A lysine, held between two binder aspartates, sat at the heart of this site on a bacterial anaerobic class I fumarate hydratase. Every structure here was predicted, and every effect on binding was computed from those models rather than measured.

Our target: MREQKLTTPVSKEILANLACGDEVLISGRIYTARDAAHKAMLKMAQEGEKLPFDPRGAIIYFAGPSPAPPGFPIGSCGPTTSSRMDPFTKTMFELGIAAQLGKGPRGKEVIQTLVDFGGVYLVALGGAGALLAEKVKKARLLAFPELGPEAVYELEVENFPAIVAIDSKGNNIFKN

Our starting design, a 71-residue minibinder: MSERERRFLLILRYFLSSLGDVADSIPEGREELGDDPIAVRYWRRDFEDDIEVAAYNLELAIEAYREVRAE

Computed backbone of the complex, before any changes:
């Protein structure tokens, strides 16, 4: 069991070196998206439109942050259940994302996608969403303000703790 | 420490983290949600998801611990 620093955007070389059960500390920009945001982004891609952020090497965080209290960049920032995004996952990796960050298990089709594209699935580690929000240093609304909690945010994080739940070889903490 | 023990401890840490998510989803009072039916609907979905993930992770941790005991 190893602890590794992961800086975004993430290269395929670094992803290939991550093993299931590794602890990672994520620093850099990550992007939030839930169900509705994924549907909107997939429609944009189908229509030839540019996404709200460069997907190449990106980490997508399956979260809908709450409004920030005074003096904080963001409110509660815990992840939503990742399997809701299973139907969108192949397209997102085709667009060049490096990893998805969430909670809970994934379907077999997601595991095959990670192997096919050399991606990884991360689960957030650190207890309460308030503790994870402390690792968020800046937050910027990027797209879909009409979606409210499901709008796309850019988060700048420092040492955001996670576990490699599924690596690029298809090893999976949920199956043993 | 054995490989089964390492896996159990990893899953246990992940289960405990998922309990933190449940704790965060509990409103501290009725005033936090108010009467907004949209806010209540989003809260209910997220709370139910957190419960389901925590329940799954507990089952996984129990199974992992049984494998340690079988050694």
């Amino acid at each position: 069991m190893r602890e590794q620093k992961l800086t975004t955007p993430v290269s395929k070389e670094i992803l290939a070196n991550l093993a299931c059960g590794d602890e990672v500390l994520i620093s850099g920009r990550i992007y939030t998206a839930r169900d509705a945001a994924h549907k909107a982004m997939l429609k944009m891609a189908q229509e030839g439109e540019k996404l709200p952020f460069d997907p190449r090497g990106a980490i997508i965080y399956f979260a809908g942050p709450s409004p920030a209290p005074p003096g904080f960049p963001i409110g509660s920032c815990g992840p939503t259940t990742s399997s809701r995004m299973d139907p969108f996952t192949k397209t997102m990796f085709e667009l060049g994302i490096a990893a998805q960050l969430g909670k809970g298990p994934r379907g077999k089709e997601v595991i095959q996608t990670l192997v096919d594209f050399g991606g990884v699935y991360l689960v957030a580690l650190g207890g309460a969403g308030a503790l994870l929000a402390e690792k968020v240093k800046k937050a910027r609304l990027l797209a879909f303000p009409e979606l409210g909690p499901e709008a796309v945010y850019e988060l700048e994080v420092e040492n955001f703790p996670a576990i490699v739940a599924i690596d690029s070889k298809g090893n999976n903490i949920f199956k043993n | 420490m054995s490989e089964r023990e390492r896996r159990f401890l990893l899953i246990l840490r992940y289960f405990l983290s998922s309990l933190g998510d449940v704790a965060d989803s509990i409103p501290e009072g009725r005033e936090e949600l108010g009467d907004d039916p949209i806010a209540v609907r989003y809260w209910r979905r997220d709370f139910e998801d957190d419960i389901e993930v925590a329940a799954y992770n507990l089952e996984l941790a129990i199974e992992a611990y049984r494998e340690v005991r079988a050694e």

That lysine was the target's K103, and the aspartates were D21 and D50, one from each binder helix. Helix 1 ran past the target's hydrophobic V123 and I163 and along a glycine-rich loop. Helix 2 stretched from the target's R34 and R84 to its F174. Each variant was built on, and compared with, the best design so far, which we'll call the reference.

## Variant 1: S17M and R45W

Once S17M and R45W were made, the predicted interaction was undermined. S17, on helix 1, had hydrogen-bonded to the target backbone at G126 and G127. R45, on helix 2, had formed a salt bridge with the target's E150, despite lying near its positive R34 and R84. The variant could not be placed reliably, and we can't say which bulky replacement was responsible.

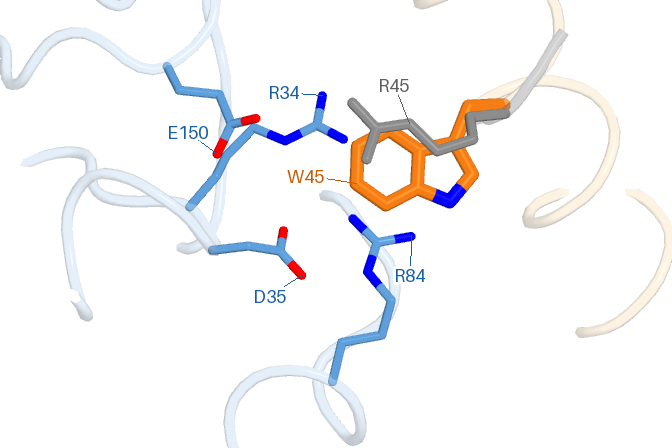
R45W beside R34, D35, R84 and E150, with the old side chain gray, the new one orange and target residues blue. Dashes in these pictures mark polar contacts in a single prediction; a bond that most other predictions lack is treated as absent in the text.

## Variant 2: R13G

R13G, on helix 1, probably impaired binding, according to the prediction. The arginine had paired with E23 on a target strand, and without it no convincing complex emerged. Glycine both removes the charge and loosens helices, so either effect could have contributed.

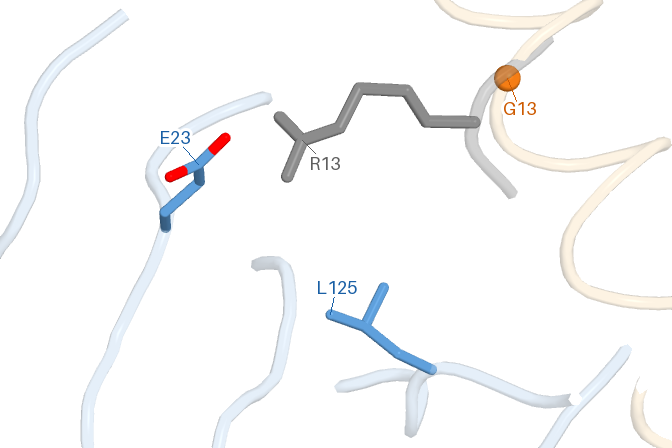
R13G near the target's E23 and L125.

## Variant 3: D50Y and Y56T

With D50Y and Y56T on helix 2, predicted binding went down against the reference. D50 had bridged to the target's K103, while Y56 had rested against its P105 and F174. The new binding mode was uncertain. A ring may have crowded the lysine, or threonine may have covered too little surface.

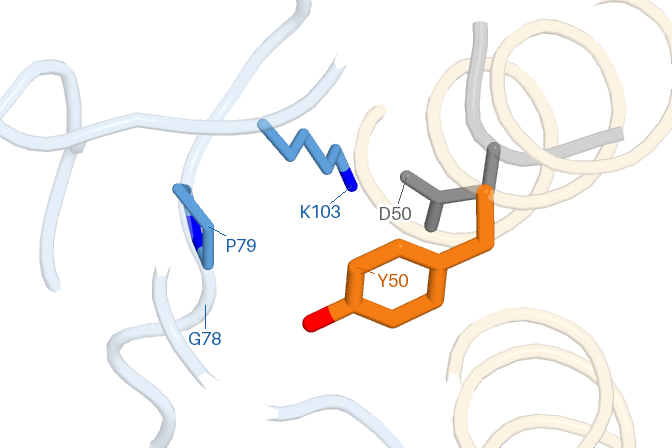
D50Y with the target's G78, P79 and K103.

## Variant 4: D46W

What D46W did, basically, was reduce predicted binding. This helix 2 aspartate had made a salt bridge with the target's R34. The model found no dependable placement with tryptophan, plausibly because a large neutral ring was a poor substitute for a small acid facing arginine.

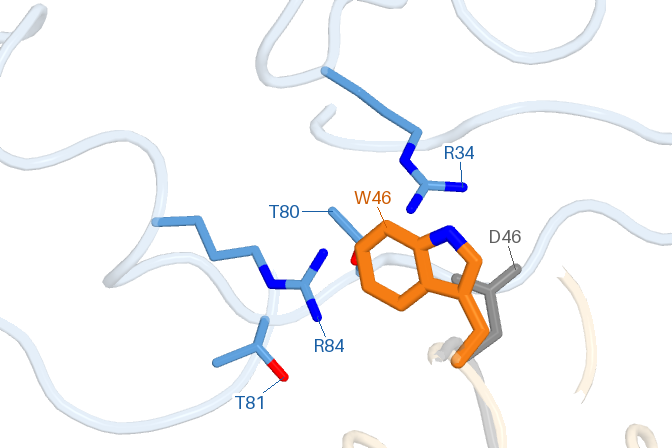
D46W, laid onto the earlier design's pose, near the target's R34, T80, T81 and R84.

## Variant 5: D50S and Y56L

Two mutations were made to the binder, D50S and Y56L, and the predicted outcome was essentially no change. Serine only grazed the target's K103, and leucine kept the contact with its P105 but not F174. The binder's D24 also slipped off the target's G129. So the D50 salt bridge appeared dispensable here, perhaps because D21 still paired with the lysine.

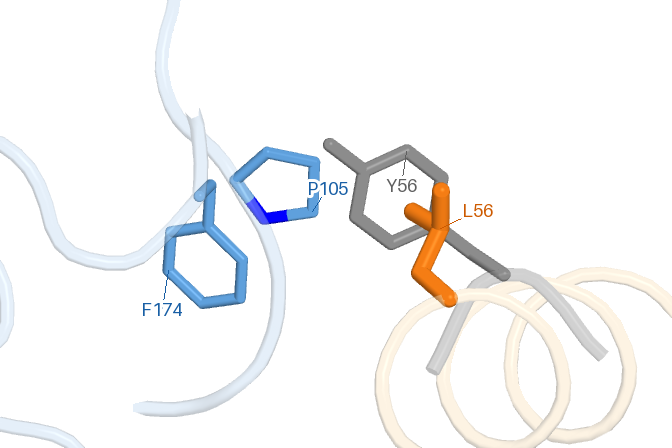
Y56L beside the target's P105 and F174.

## Variant 6: D49E

Once D49E was made, the modelled interaction stayed about as it was in the reference. The longer acid on helix 2 still lay against the target's T81 and bridged to its R84, which probably explains the tolerance. The binder's D46 gained a bridge to R84 too, while its Y42 and D24 lost packing contacts.

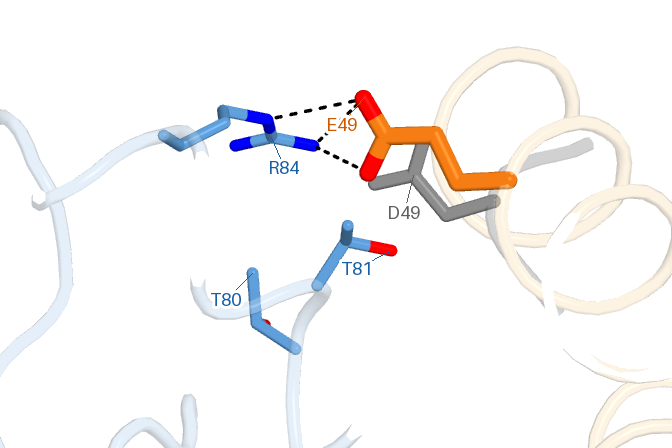
D49E with the target's T80, T81 and R84.

## Variant 7: D21A

D21A was a probable wash for predicted binding. Helix 1 gave up its salt bridge with the target's K103, and D24 its packing against the target's G129, but the alanine's backbone hydrogen-bonded to that of the target's G127. Together with variant 5, this suggested that one acidic partner could be enough for the lysine.

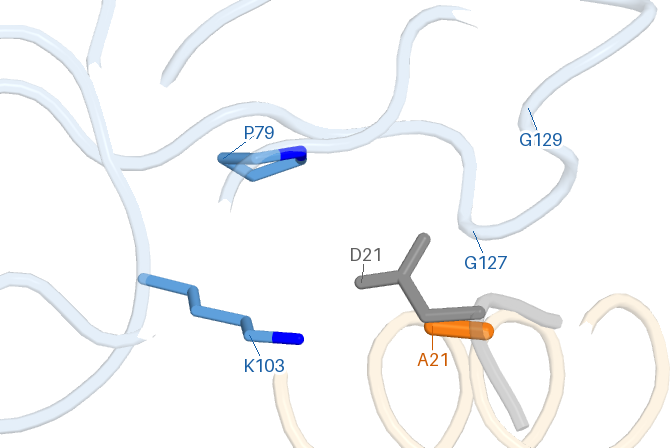
D21A among the target's P79, K103, G127 and G129.

## Variant 8: L10Y and Y14L

With L10Y and Y14L on helix 1, computed binding fell below the reference. L10 had nestled against the target's G21 and I163. Y14 had touched the target's V123 and F174 and hydrogen-bonded to its G104 backbone. Tyrosine may have been too large at position 10, but with two mutations and no trustworthy complex, that remained a guess.

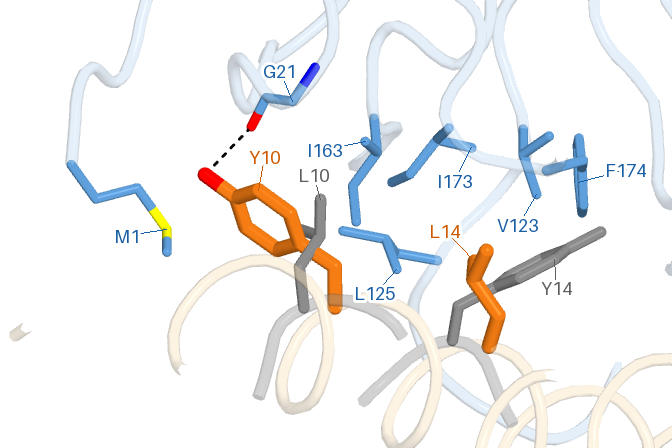
L10Y and Y14L amid target residues including G21, V123, I163 and F174.

## Variant 9: R7S and D50E

What R7S and D50E did was lower expected binding. R7, early in helix 1, had hydrogen-bonded to the backbone of the target's I173, and D50 had paired with its K103. Serine may have been too short, or glutamate too long; the binder's position was too uncertain to tell.

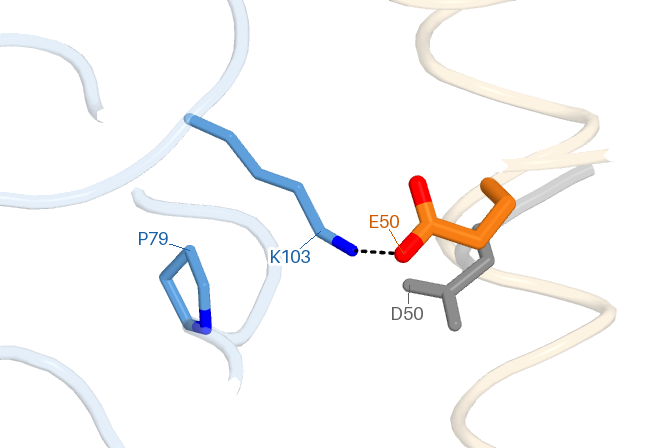
D50E near the target's P79 and K103.

## Variant 10: R45M and D49P

Helix 2 received R45M and D49P, and the outcome for predicted binding was a decline. The original side chains had bridged to the target's E150 and R84, respectively, and the variant found no well-defined seat. Both charges were gone, and a proline within the helix may also have distorted it.

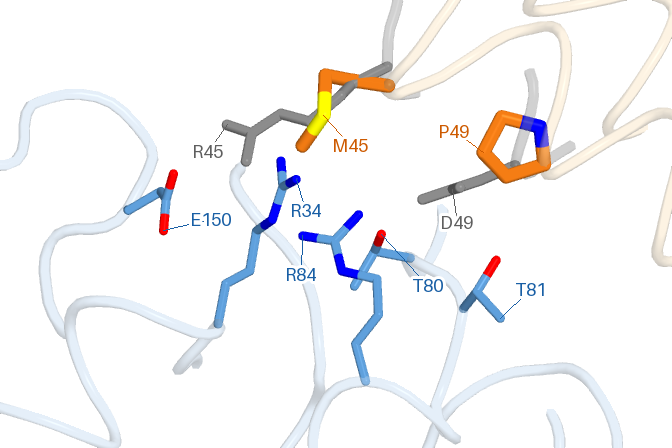
R45M and D49P with the target's R34, T80, T81, R84 and E150.

## Variant 11: Y42N

Once Y42N was made, the predicted interaction was roughly preserved. This helix 2 tyrosine had leaned on the target's P149 and E150, whereas asparagine made no lasting contact. The binder's R45 lost its bridge to E150, while D46 gained one to the target's R84. That edge of the interface seemed to contribute little.

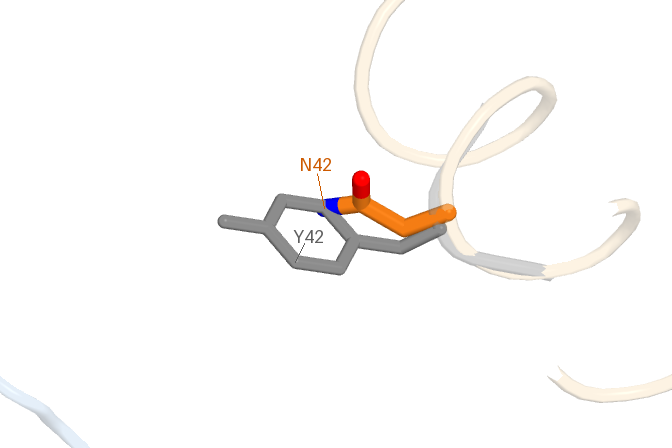
Y42N, with the old binder laid onto the new pose and no target residue close enough to draw.

## Variant 12: L10M

L10M came out of the prediction as a probable draw. Methionine kept the contact with the target's I163 and exchanged its G21 for its M1. A flexible hydrophobic chain apparently served about as well as leucine on this part of helix 1.

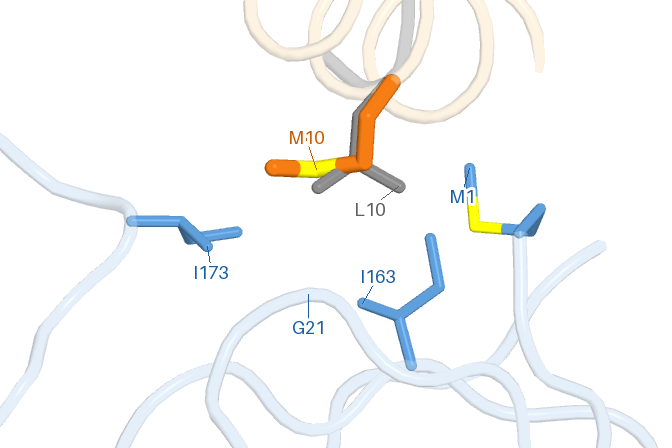
L10M among the target's M1, G21, I163 and I173.

## Variant 13: R7Y and E67P

With R7Y and E67P on the binder, modelled binding dropped against the reference, which was still the starting design. R7 had bonded to the target's I173 backbone, while E67, late in helix 2, had no stable target contact. No reliable complex resulted. Losing the arginine could have mattered, as could disturbing the helix with proline.

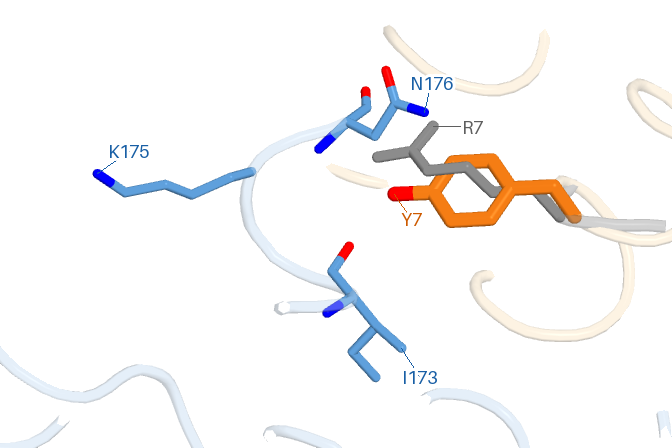
R7Y, laid onto the earlier design's pose, near the target's I173, K175 and N176.

## Variant 14: I11L and Y14I

What I11L and Y14I did was boost predicted binding, by a large margin. On helix 1, I11 had only brushed the target's I173; leucine settled against it. Isoleucine at 14 kept the contact with the target's V123, giving up the tyrosine's contact with F174 and hydrogen bond to G104. The binder's L10 now reached I173 too, and its Y56 hydrogen-bonded to the F174 backbone, although its D24 and Y42 lost packing.

Aliphatic side chains may have let the helix fit this hydrophobic patch more closely, but neither mutation was tested alone. Both were carried forward in the new reference.

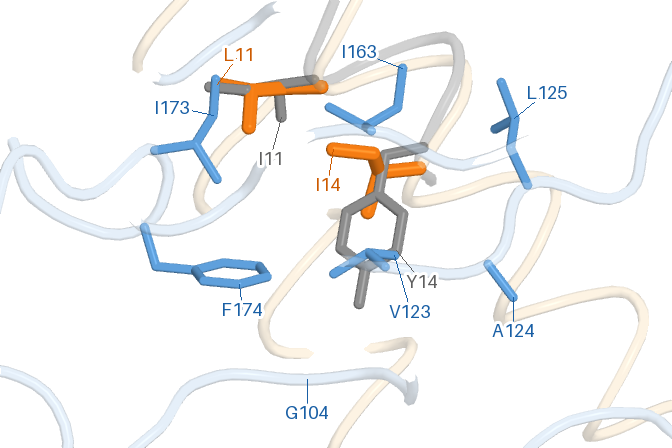
I11L and Y14I amid target residues including G104, V123, I163, I173 and F174.

## Variant 15: L60K

A mutation was made on helix 2, L60K, and the predicted outcome was an improvement. Like leucine, lysine lay against the target's F174, presumably using its hydrocarbon stem. On helix 1, R6 gained a salt bridge to the target's E23, L10 also touched E23, and R7 packed against the target's I173. Y56 lost its backbone hydrogen bond. The local contact didn't explain the gain, which may have come from a small shift of the whole binder. L60K joined the reference.

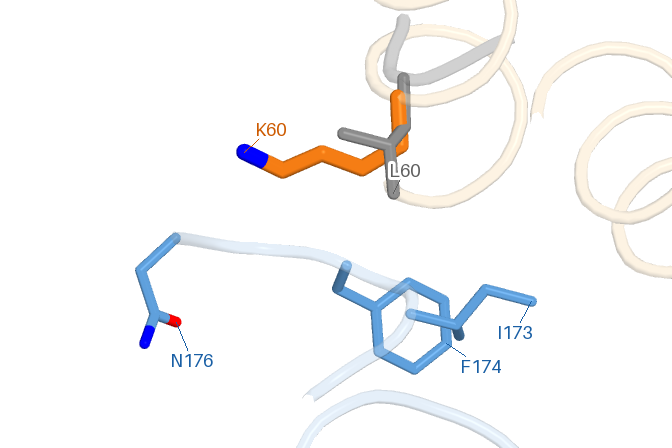
L60K beside the target's I173, F174 and N176.

## Variant 16: S17A and V53Q

Once S17A and V53Q were made, the computed interaction was weakened. In the reference, S17 had hydrogen-bonded to the target backbone at A124 and G126; alanine, lacking a hydroxyl, hardly met that stretch. V53, on helix 2, had fitted against the target's T81, K103 and G104, and glutamine kept only G104. The binder's K60 gained a hydrogen bond to the target's F174 backbone, but R6 lost its salt bridge. Either mutation could have caused the decline, and neither was kept.

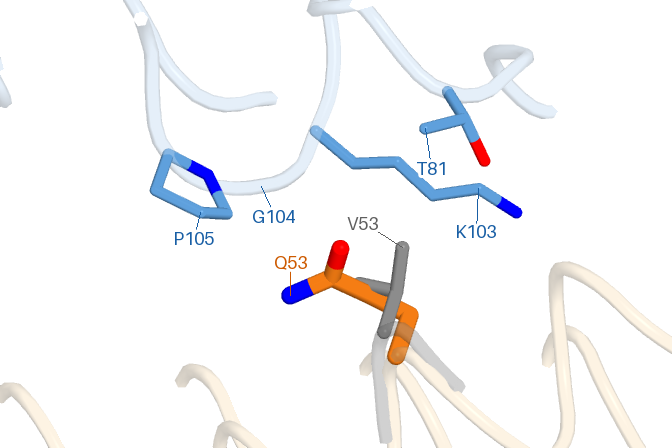
V53Q with the target's T81, K103, G104 and P105.

## Variant 17: D49H and D50Y

D49H with D50Y was, by prediction, a severe impairment. Histidine still touched the target's T81 and R84, but without the salt bridge. Tyrosine traded the bridge to the target's K103 for contact with its G78 and a hydrogen bond to its P79 backbone. The binder's D46 and R6 also lost their bridges to the target's R84 and E23. Largely neutral rings apparently could not replace acids on this positive surface, and the reference stood.

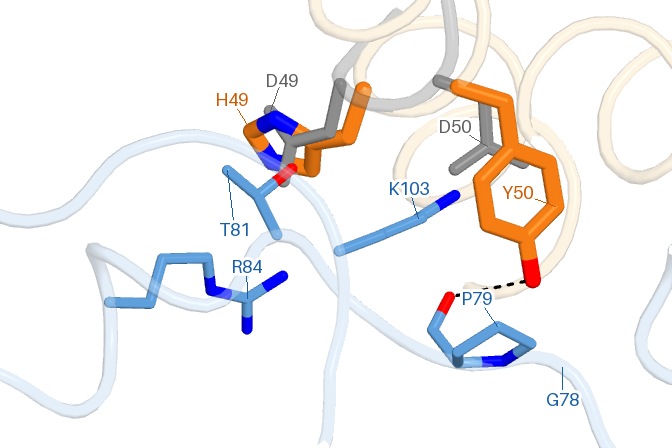
D49H and D50Y among the target's G78, P79, T81, R84 and K103.

## What the predictions favored

The best design overall was variant 15, carrying I11L, Y14I and L60K. Its interface was confidently modelled, and its predicted binding was far better than the starting design's.

Its sequence: MSERERRFLLLLRIFLSSLGDVADSIPEGREELGDDPIAVRYWRRDFEDDIEVAAYNLEKAIEAYREVRAE

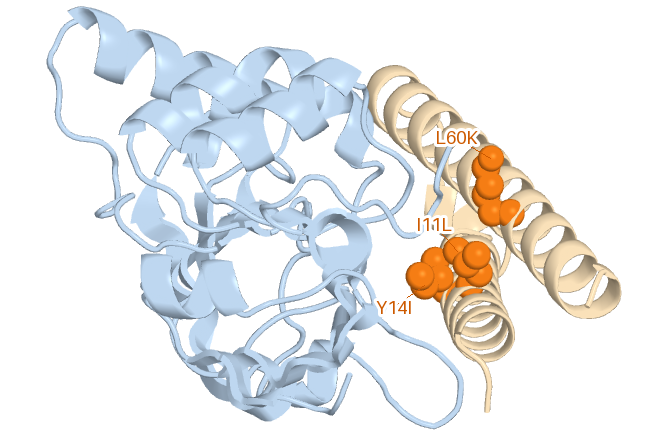
The whole final complex, with the target pale blue, the binder pale orange and side chains that differ from the start as orange spheres.

So what did this target want? On helix 1, the predictions favored aliphatic side chains at 10, 11 and 14, covering the target's V123, I163 and I173: leucine at 11 together with isoleucine at 14, and leucine at 10, where methionine was also tolerated. Around them, the best design used R6 and R13 to pair with the target's E23, and R7 and a small serine at 17 to hydrogen-bond to target backbone.

On helix 2, they favored acids at 46 and 49, facing the target's R34 and R84. Aspartates at 21 and 50 met the target's K103, though either could give way to a small residue in the starting design. A compact valine at 53 sat beside that lysine, while tyrosine at 56 and lysine at 60 covered the target's F174.

They argued against glycine at 13 and tryptophan at 46. Variants with larger residues at 50, prolines in helix 2, or replacements of R7, S17 or R45 also fared worse, though always with a second mutation present. Overall, the predictions favored close aliphatic packing on the target's hydrophobic patch and acids facing its basic one.